Nanobody variants against a DUF1492 domain-containing protein

The target is a DUF1492 domain-containing protein from Oscillospiraceae, possibly just one domain of it.

Target sequence: MTEENRAKVRWLSRYQRLGQRVDERFEELAAWRSRATRMGPRLTDGPRALREGSRIEEAVERIIDIEGEIAREIDEMAAARGEIRAAVAGVEDDTLALLLEKRYLAAKTWEEIAGEMGYSTMQVWRLHQKGLGSLPRGAERGFE

Starting nanobody, numbered sequentially rather than by an antibody scheme: EVQLVESGGGLVQAGGSLRLSCVASGINLKDSLNAWYRQPPGNERDWVATIYRSNQLYADSVKGRFTVSRDNAKNTLYLQMNSLEPEDTATYYCWDLKSNIWGQGTLVTVSS

Every structure and every change in binding described here is predicted, and none is measured.

1. For the Arg53 to Tyr variant, the predicted strength of binding shrinks. In the starting design, our first incumbent, Arg53 sits in CDR2 and forms a salt bridge with the target's Asp23. Tyrosine puts a neutral, rigid ring where there was a flexible, positively charged side chain, and the complex can no longer be modelled with confidence. The lost charge, the added ring or both may be responsible. The incumbent stays.

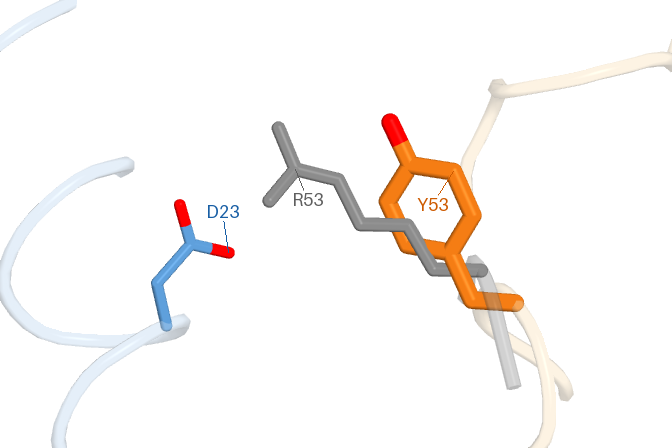
Arg53 to Tyr beside the target's Asp23, with the old side chain gray, the new one orange and target residues blue, as in all the close-ups. Each close-up shows one of several predicted models, with close polar atoms joined by dashes; the text follows the consensus of the predictions, so the two can differ.

2. Consider Tyr52 to Val together with Gln56 to Tyr, both in CDR2. Relative to the incumbent, the predicted affinity is lowered. Tyr52 lies against the target's Val22, Asp23 and Phe26 and hydrogen-bonds to Asp23, whereas Gln56 only grazes the target's Phe26 and Arg33. The variant has no reliable pose. Valine lacks both the ring and the hydroxyl, so I suspect position 52, but the pair does not separate the two effects.

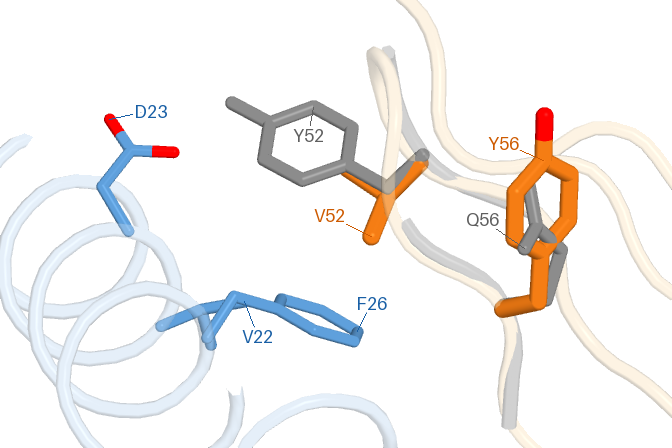
Tyr52 to Val and Gln56 to Tyr, laid onto the earlier design's pose, with the target's Val22, Asp23 and Phe26.

3. Were the binder to take on Leu97 to Ile, the predicted result would be essentially no change in binding. Leu97, in CDR3, rests on the target's Tyr15, Met77 and Ala78. Isoleucine keeps Tyr15 and Met77 but lets go of Ala78. This largely hydrophobic patch seems to accept either branching of an aliphatic side chain of this size. With nothing gained, the incumbent keeps its leucine.

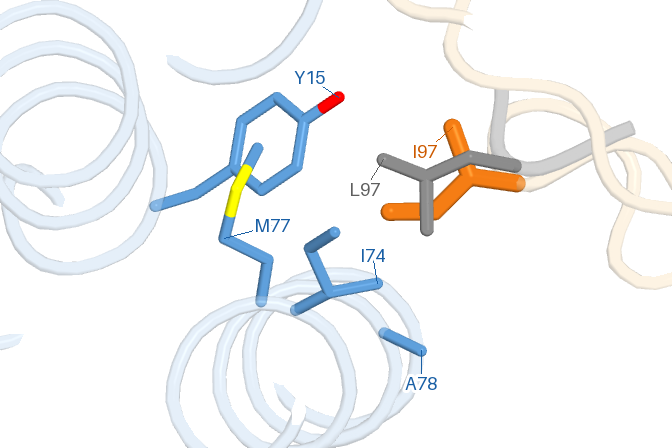
Leu97 to Ile among the target's Tyr15, Ile74, Met77 and Ala78.

4. For the Arg53 to Phe variant, the computed strength of binding falls. Like tyrosine, phenylalanine cannot reproduce the arginine's salt bridge to the target's Asp23, and again the binder's placement is uncertain. The tyrosine hydroxyl was therefore probably not the trouble: a neutral aromatic ring seems a poor neighbor for this carboxylate.

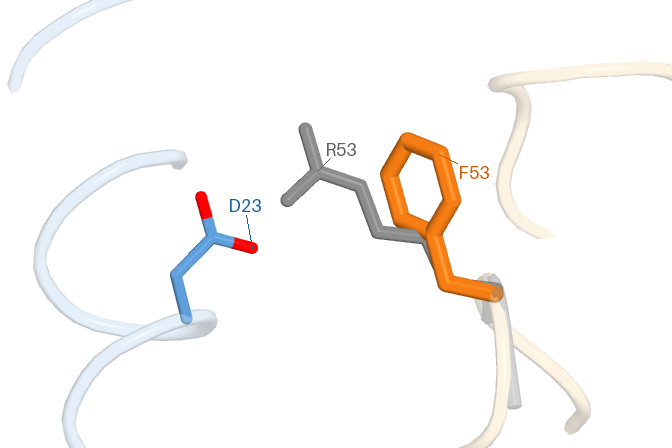
Arg53 to Phe, laid onto the earlier design's pose, with the target's Asp23.

5. Consider Asn55 to Ser with Leu57 to Ile. The modelled affinity drops below the incumbent's. Both CDR2 residues lean on the target's Phe26, and Leu57 also reaches its Glu67 and Ile70. Serine shortens one side chain, while isoleucine moves the branch of the other closer to the backbone. These look like mild replacements, yet no dependable pose emerges, and this variant alone cannot tell us which one matters.

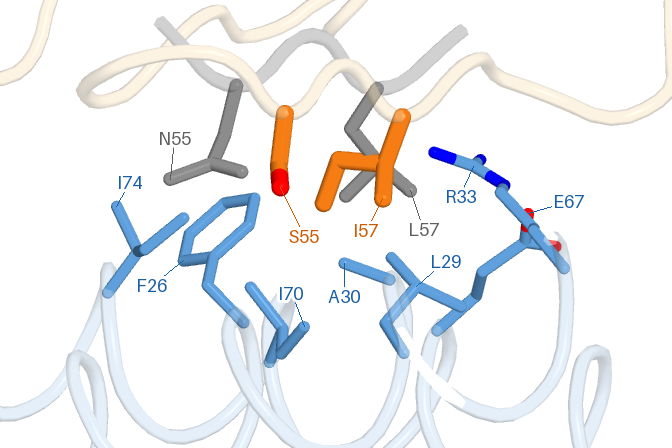
Asn55 to Ser and Leu57 to Ile, with target residues including Phe26, Glu67 and Ile70.

6. Were the binder to take on Asn55 to Phe, the expected result would be a loss of binding. Asn55 already touches the target's Phe26, and in principle a second ring could pack there. Instead, the prediction settles on no convincing arrangement. The ring may be too large, or the loop may depend on asparagine, which often supports tight turns.

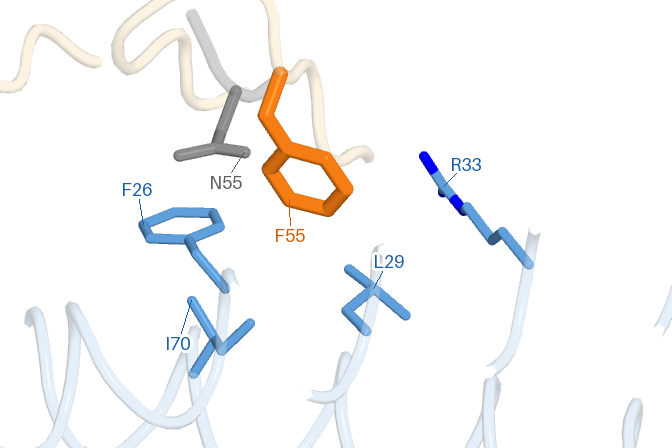
Asn55 to Phe near the target's Phe26, Leu29, Arg33 and Ile70.

7. For the Leu57 to Glu variant, predicted binding weakens. The leucine meets the target's hydrophobic Phe26 and Ile70, along with its Glu67. The variant cannot be placed reliably, but the chemistry suggests a reason: a carboxylate here would be partly shielded from water by nonpolar groups and would also face another negative charge.

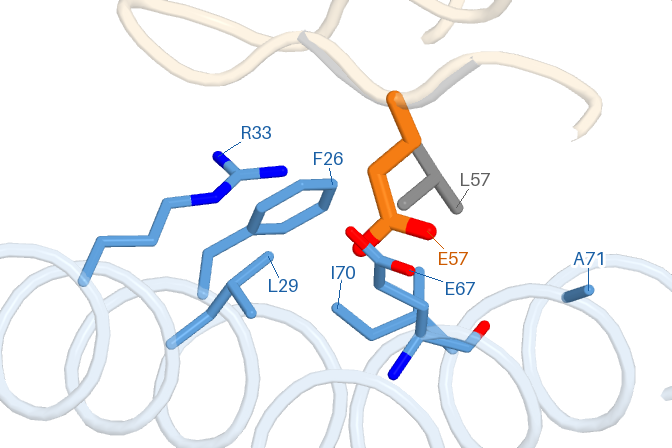
Leu57 to Glu, laid onto the earlier design's pose, with target residues including Phe26, Glu67 and Ile70.

8. Consider Trp95 to Val with Leu97 to Ile, both in CDR3. Against the incumbent, the computed affinity is lowered. Trp95 covers the target's Ala78, and Leu97 touches that alanine as well as Tyr15 and Met77. The new contacts cannot be trusted. Since Ile97 alone made little difference, the loss points to Val95, at least in this combination. Valine is probably too short to cover the helix surface that the indole does.

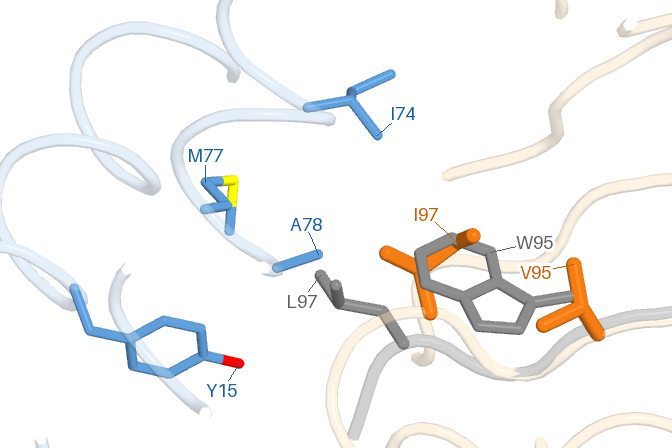
Trp95 to Val and Leu97 to Ile, laid onto the earlier design's pose, with the target's Tyr15, Ile74, Met77 and Ala78.

9. Were the binder to take on Tyr52 to Leu and Leu57 to Pro, the prediction would be poorer binding. Both original residues press on the target's Phe26, and no credible complex is found without them. Leucine cannot make the tyrosine's hydrogen bond to the target's Asp23, while proline removes a backbone NH and restricts the chain's conformation. Either could be enough.

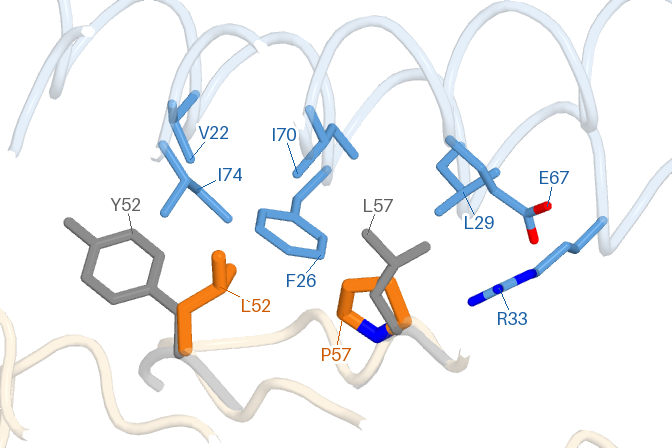
Tyr52 to Leu and Leu57 to Pro, laid onto the earlier design's pose, with target residues including Val22, Phe26 and Ile70.

10. For the variant combining Asn55 to Trp with Leu57 to Arg, the modelled strength of binding declines. Two compact residues on the target's Phe26 become much larger, and the pose becomes doubtful. Arginine might have paired with the target's Glu67, but it also brings charge to the nonpolar surface of Phe26 and Ile70. Crowding is plausible too, though I cannot divide the blame.

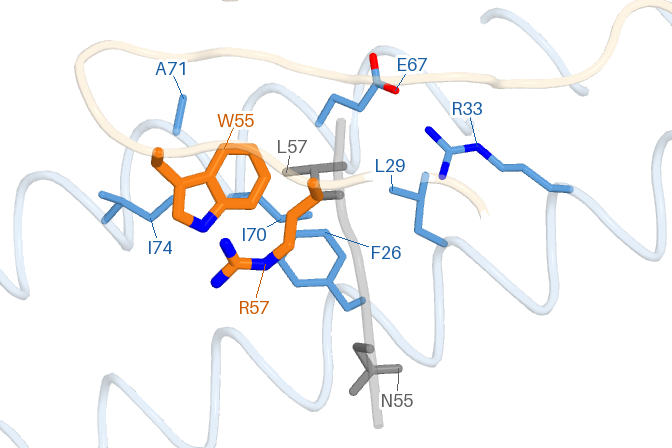
Asn55 to Trp and Leu57 to Arg, with target residues including Phe26, Glu67 and Ile70.

11. Consider Leu57 to His with Lys98 to Trp. The expected affinity is lower than the incumbent's. Histidine puts a polar ring where leucine met the target's Phe26, Glu67 and Ile70. Lys98, in CDR3, hydrogen-bonds to the target's Arg81 and Arg85 through its backbone, which another side chain could in principle preserve. With an uncertain pose and two replacements, this says little about position 98 by itself.

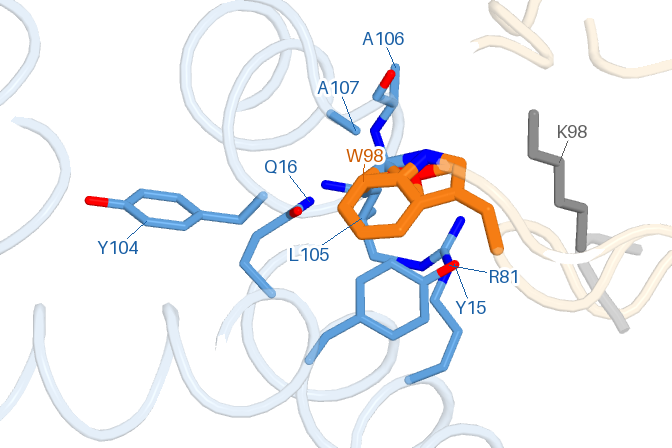
The Lys98 to Trp replacement, with target residues including Tyr15, Arg81 and Tyr104.

12. Were the binder to take on Asn55 to Asp, the computed result would be weaker binding. Aspartate has nearly the same shape as asparagine, so bulk cannot explain why the pose becomes unreliable. More likely, a negative charge is unwelcome against the target's Phe26, or the amide's hydrogen-bond donor is missed. This position appears particular about chemistry as well as size.

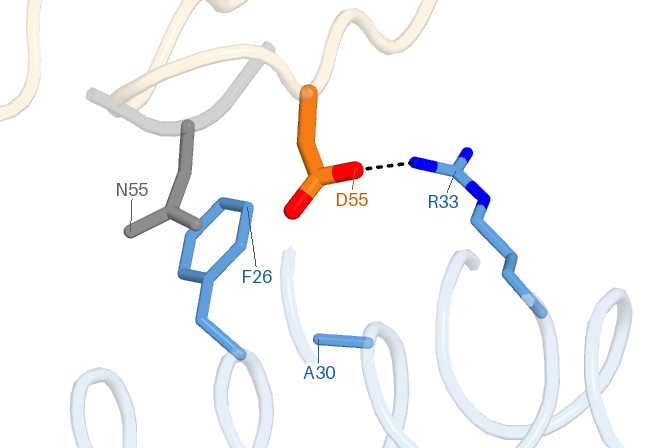
Asn55 to Asp near the target's Phe26, Ala30 and Arg33.

13. For the Tyr52 to Ile variant, the predicted strength of binding diminishes. Here position 52 changes alone, and that is enough to leave the binder without a trustworthy pose. Isoleucine is hydrophobic, but it has neither the flat ring that lay against the target's Val22 and Phe26 nor the hydroxyl to reach its Asp23. Nonpolar bulk alone appears insufficient.

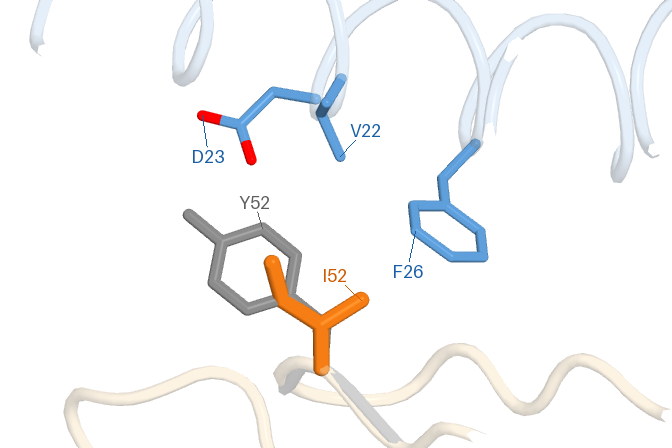
Tyr52 to Ile, laid onto the earlier design's pose, with the target's Val22, Asp23 and Phe26.

14. Consider Leu97 to Phe. Relative to the incumbent, the modelled affinity is reduced. The leucine fits against the target's Tyr15, Met77 and Ala78, whereas the phenylalanine variant gives no clear docking. Because isoleucine was tolerated, I read this as a limit of size or shape, with the patch taking a branched aliphatic group more readily than a rigid ring.

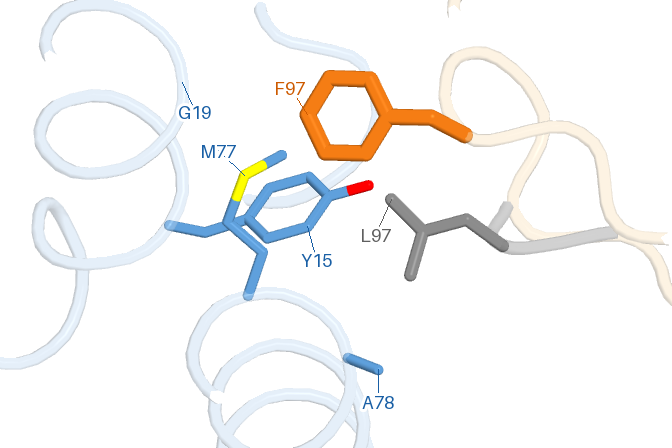
Leu97 to Phe among the target's Tyr15, Gly19, Met77 and Ala78.

15. Were the binder to take on Arg53 to Lys, the predicted result would be an improvement in binding. Lysine forms a salt bridge with the target's Asp23, just as arginine did, and it keeps the charge and flexibility that both aromatic replacements lacked. The contacts do not explain why it outperforms arginine. This variant becomes the incumbent.

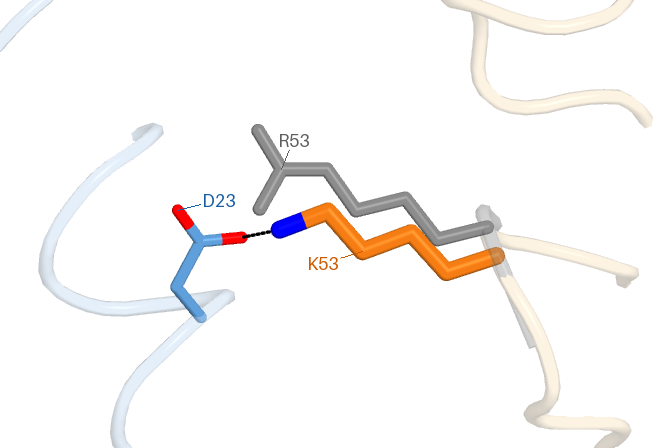
Arg53 to Lys beside the target's Asp23.

16. For the variant combining Leu33 to Ile with Lys98 to Phe, the computed strength of binding grows. In CDR1, Ile33 keeps the leucine's contact with the target's Ile74 and adds Met77. Phe98 preserves the backbone hydrogen bonds to the target's Arg81 and Arg85 and now also packs against Arg81. An aromatic ring can lie favorably along an arginine, and removing lysine takes a positive charge away from a basic patch. Either replacement could account for the gain, and both enter the incumbent, joining Lys53.

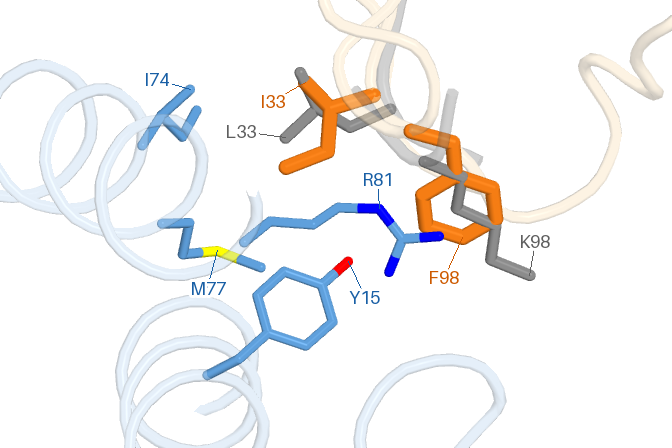
Leu33 to Ile and Lys98 to Phe, with the target's Tyr15, Ile74, Met77 and Arg81.

17. Consider Tyr52 to Phe. Compared with the incumbent, the predicted affinity is lowered. The ring still sits on the target's Val22 and Phe26, but the hydrogen bond and the packing with Asp23 are gone. Only the hydroxyl has been removed, so this is good evidence that its bond to the carboxylate contributes. The pose survives, as it did not with isoleucine in the starting design, suggesting that the ring helps seat the loop. Tyr52 stays.

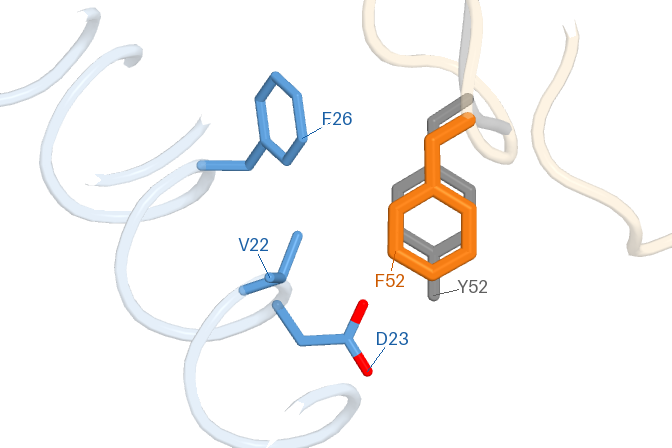
Tyr52 to Phe with the target's Val22, Asp23 and Phe26.

18. Were the binder to take on Leu57 to Ile, the modelled result would be stronger binding. In the incumbent, Leu57 touches the target's Phe26 and Ile70, and isoleucine holds these while recovering Glu67. Elsewhere, the binder's Tyr37 gains a hydrogen bond to Asp75, its Trp47 meets Ala71, and its Tyr58 backbone bonds to Glu67. Meanwhile Lys53 loses its salt bridge to the target's Asp23, and Phe98 its packing on Arg81. I infer that the nanobody settles a little differently, bringing its framework against the target helix. Ile57 was also in the poorer fifth variant, which casts suspicion on Ser55 there, although the rest of the binder has since changed. The replacement is carried forward.

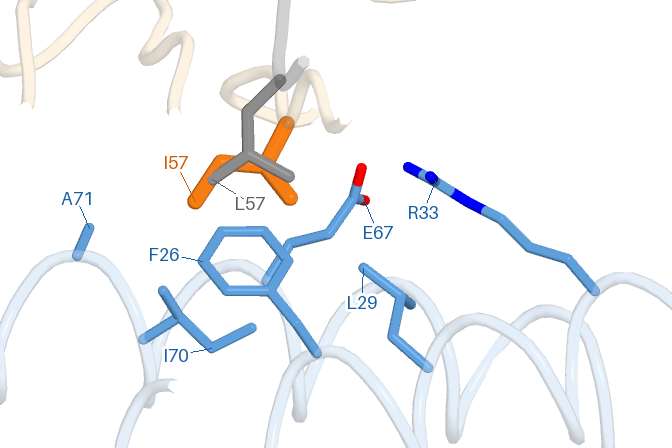
Leu57 to Ile among the target's Phe26, Leu29, Arg33, Glu67, Ile70 and Ala71.

The best design overall carries Leu33 to Ile, Arg53 to Lys, Leu57 to Ile and Lys98 to Phe. It is predicted to bind far better than the starting nanobody, though confidence in its interface is only moderate.

Final sequence: EVQLVESGGGLVQAGGSLRLSCVASGINLKDSINAWYRQPPGNERDWVATIYKSNQIYADSVKGRFTVSRDNAKNTLYLQMNSLEPEDTATYYCWDLFSNIWGQGTLVTVSS

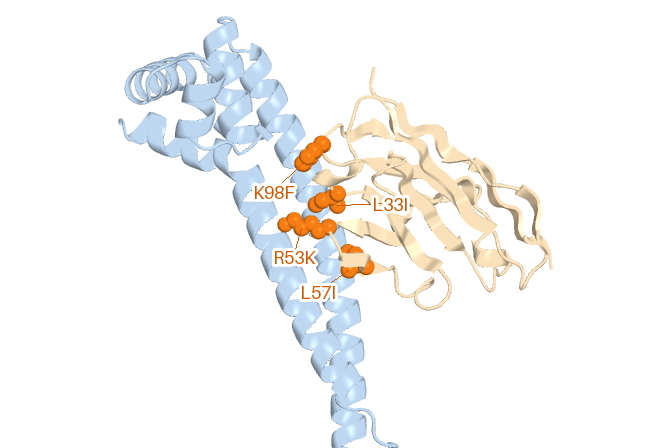
The whole final complex, with the target pale blue, the binder pale orange and the side chains that differ from the start as orange spheres.

What this target wants, as the predictions have it, is a close fit to a helical surface with hydrophobic patches bordered by charges. Around the target's Phe26, they favor tyrosine at binder position 52, with its ring on Val22 and Phe26 and its hydroxyl on Asp23. They also favor the small, neutral asparagine at 55 and a branched aliphatic residue at 57, where isoleucine does best in the final setting. Position 53 prefers lysine or arginine to an aromatic ring, although the final model does without its salt bridge.

Along the target's Ile74, Met77 and Ala78, the favored arrangement is hydrophobic: isoleucine at 33, a large tryptophan at 95, and leucine or isoleucine at 97. Phe98 holds the target's Arg81 through its backbone, and its side chain is supported only in combination with Ile33. The framework contributes too, with Tyr37 on the target's Asp75, Trp47 on Ala71, Asp60 on Ile64 and Lys63 paired with Glu67, though none of these positions was varied.

The predictions argue against removing the ring or hydroxyl at 52, placing an acid at 55 or 57, adding an aromatic ring at 53, 55 or 97, and shrinking 95. On this surface they favor modest changes of shape within a chemical class, each judged in the context of the rest of the binder.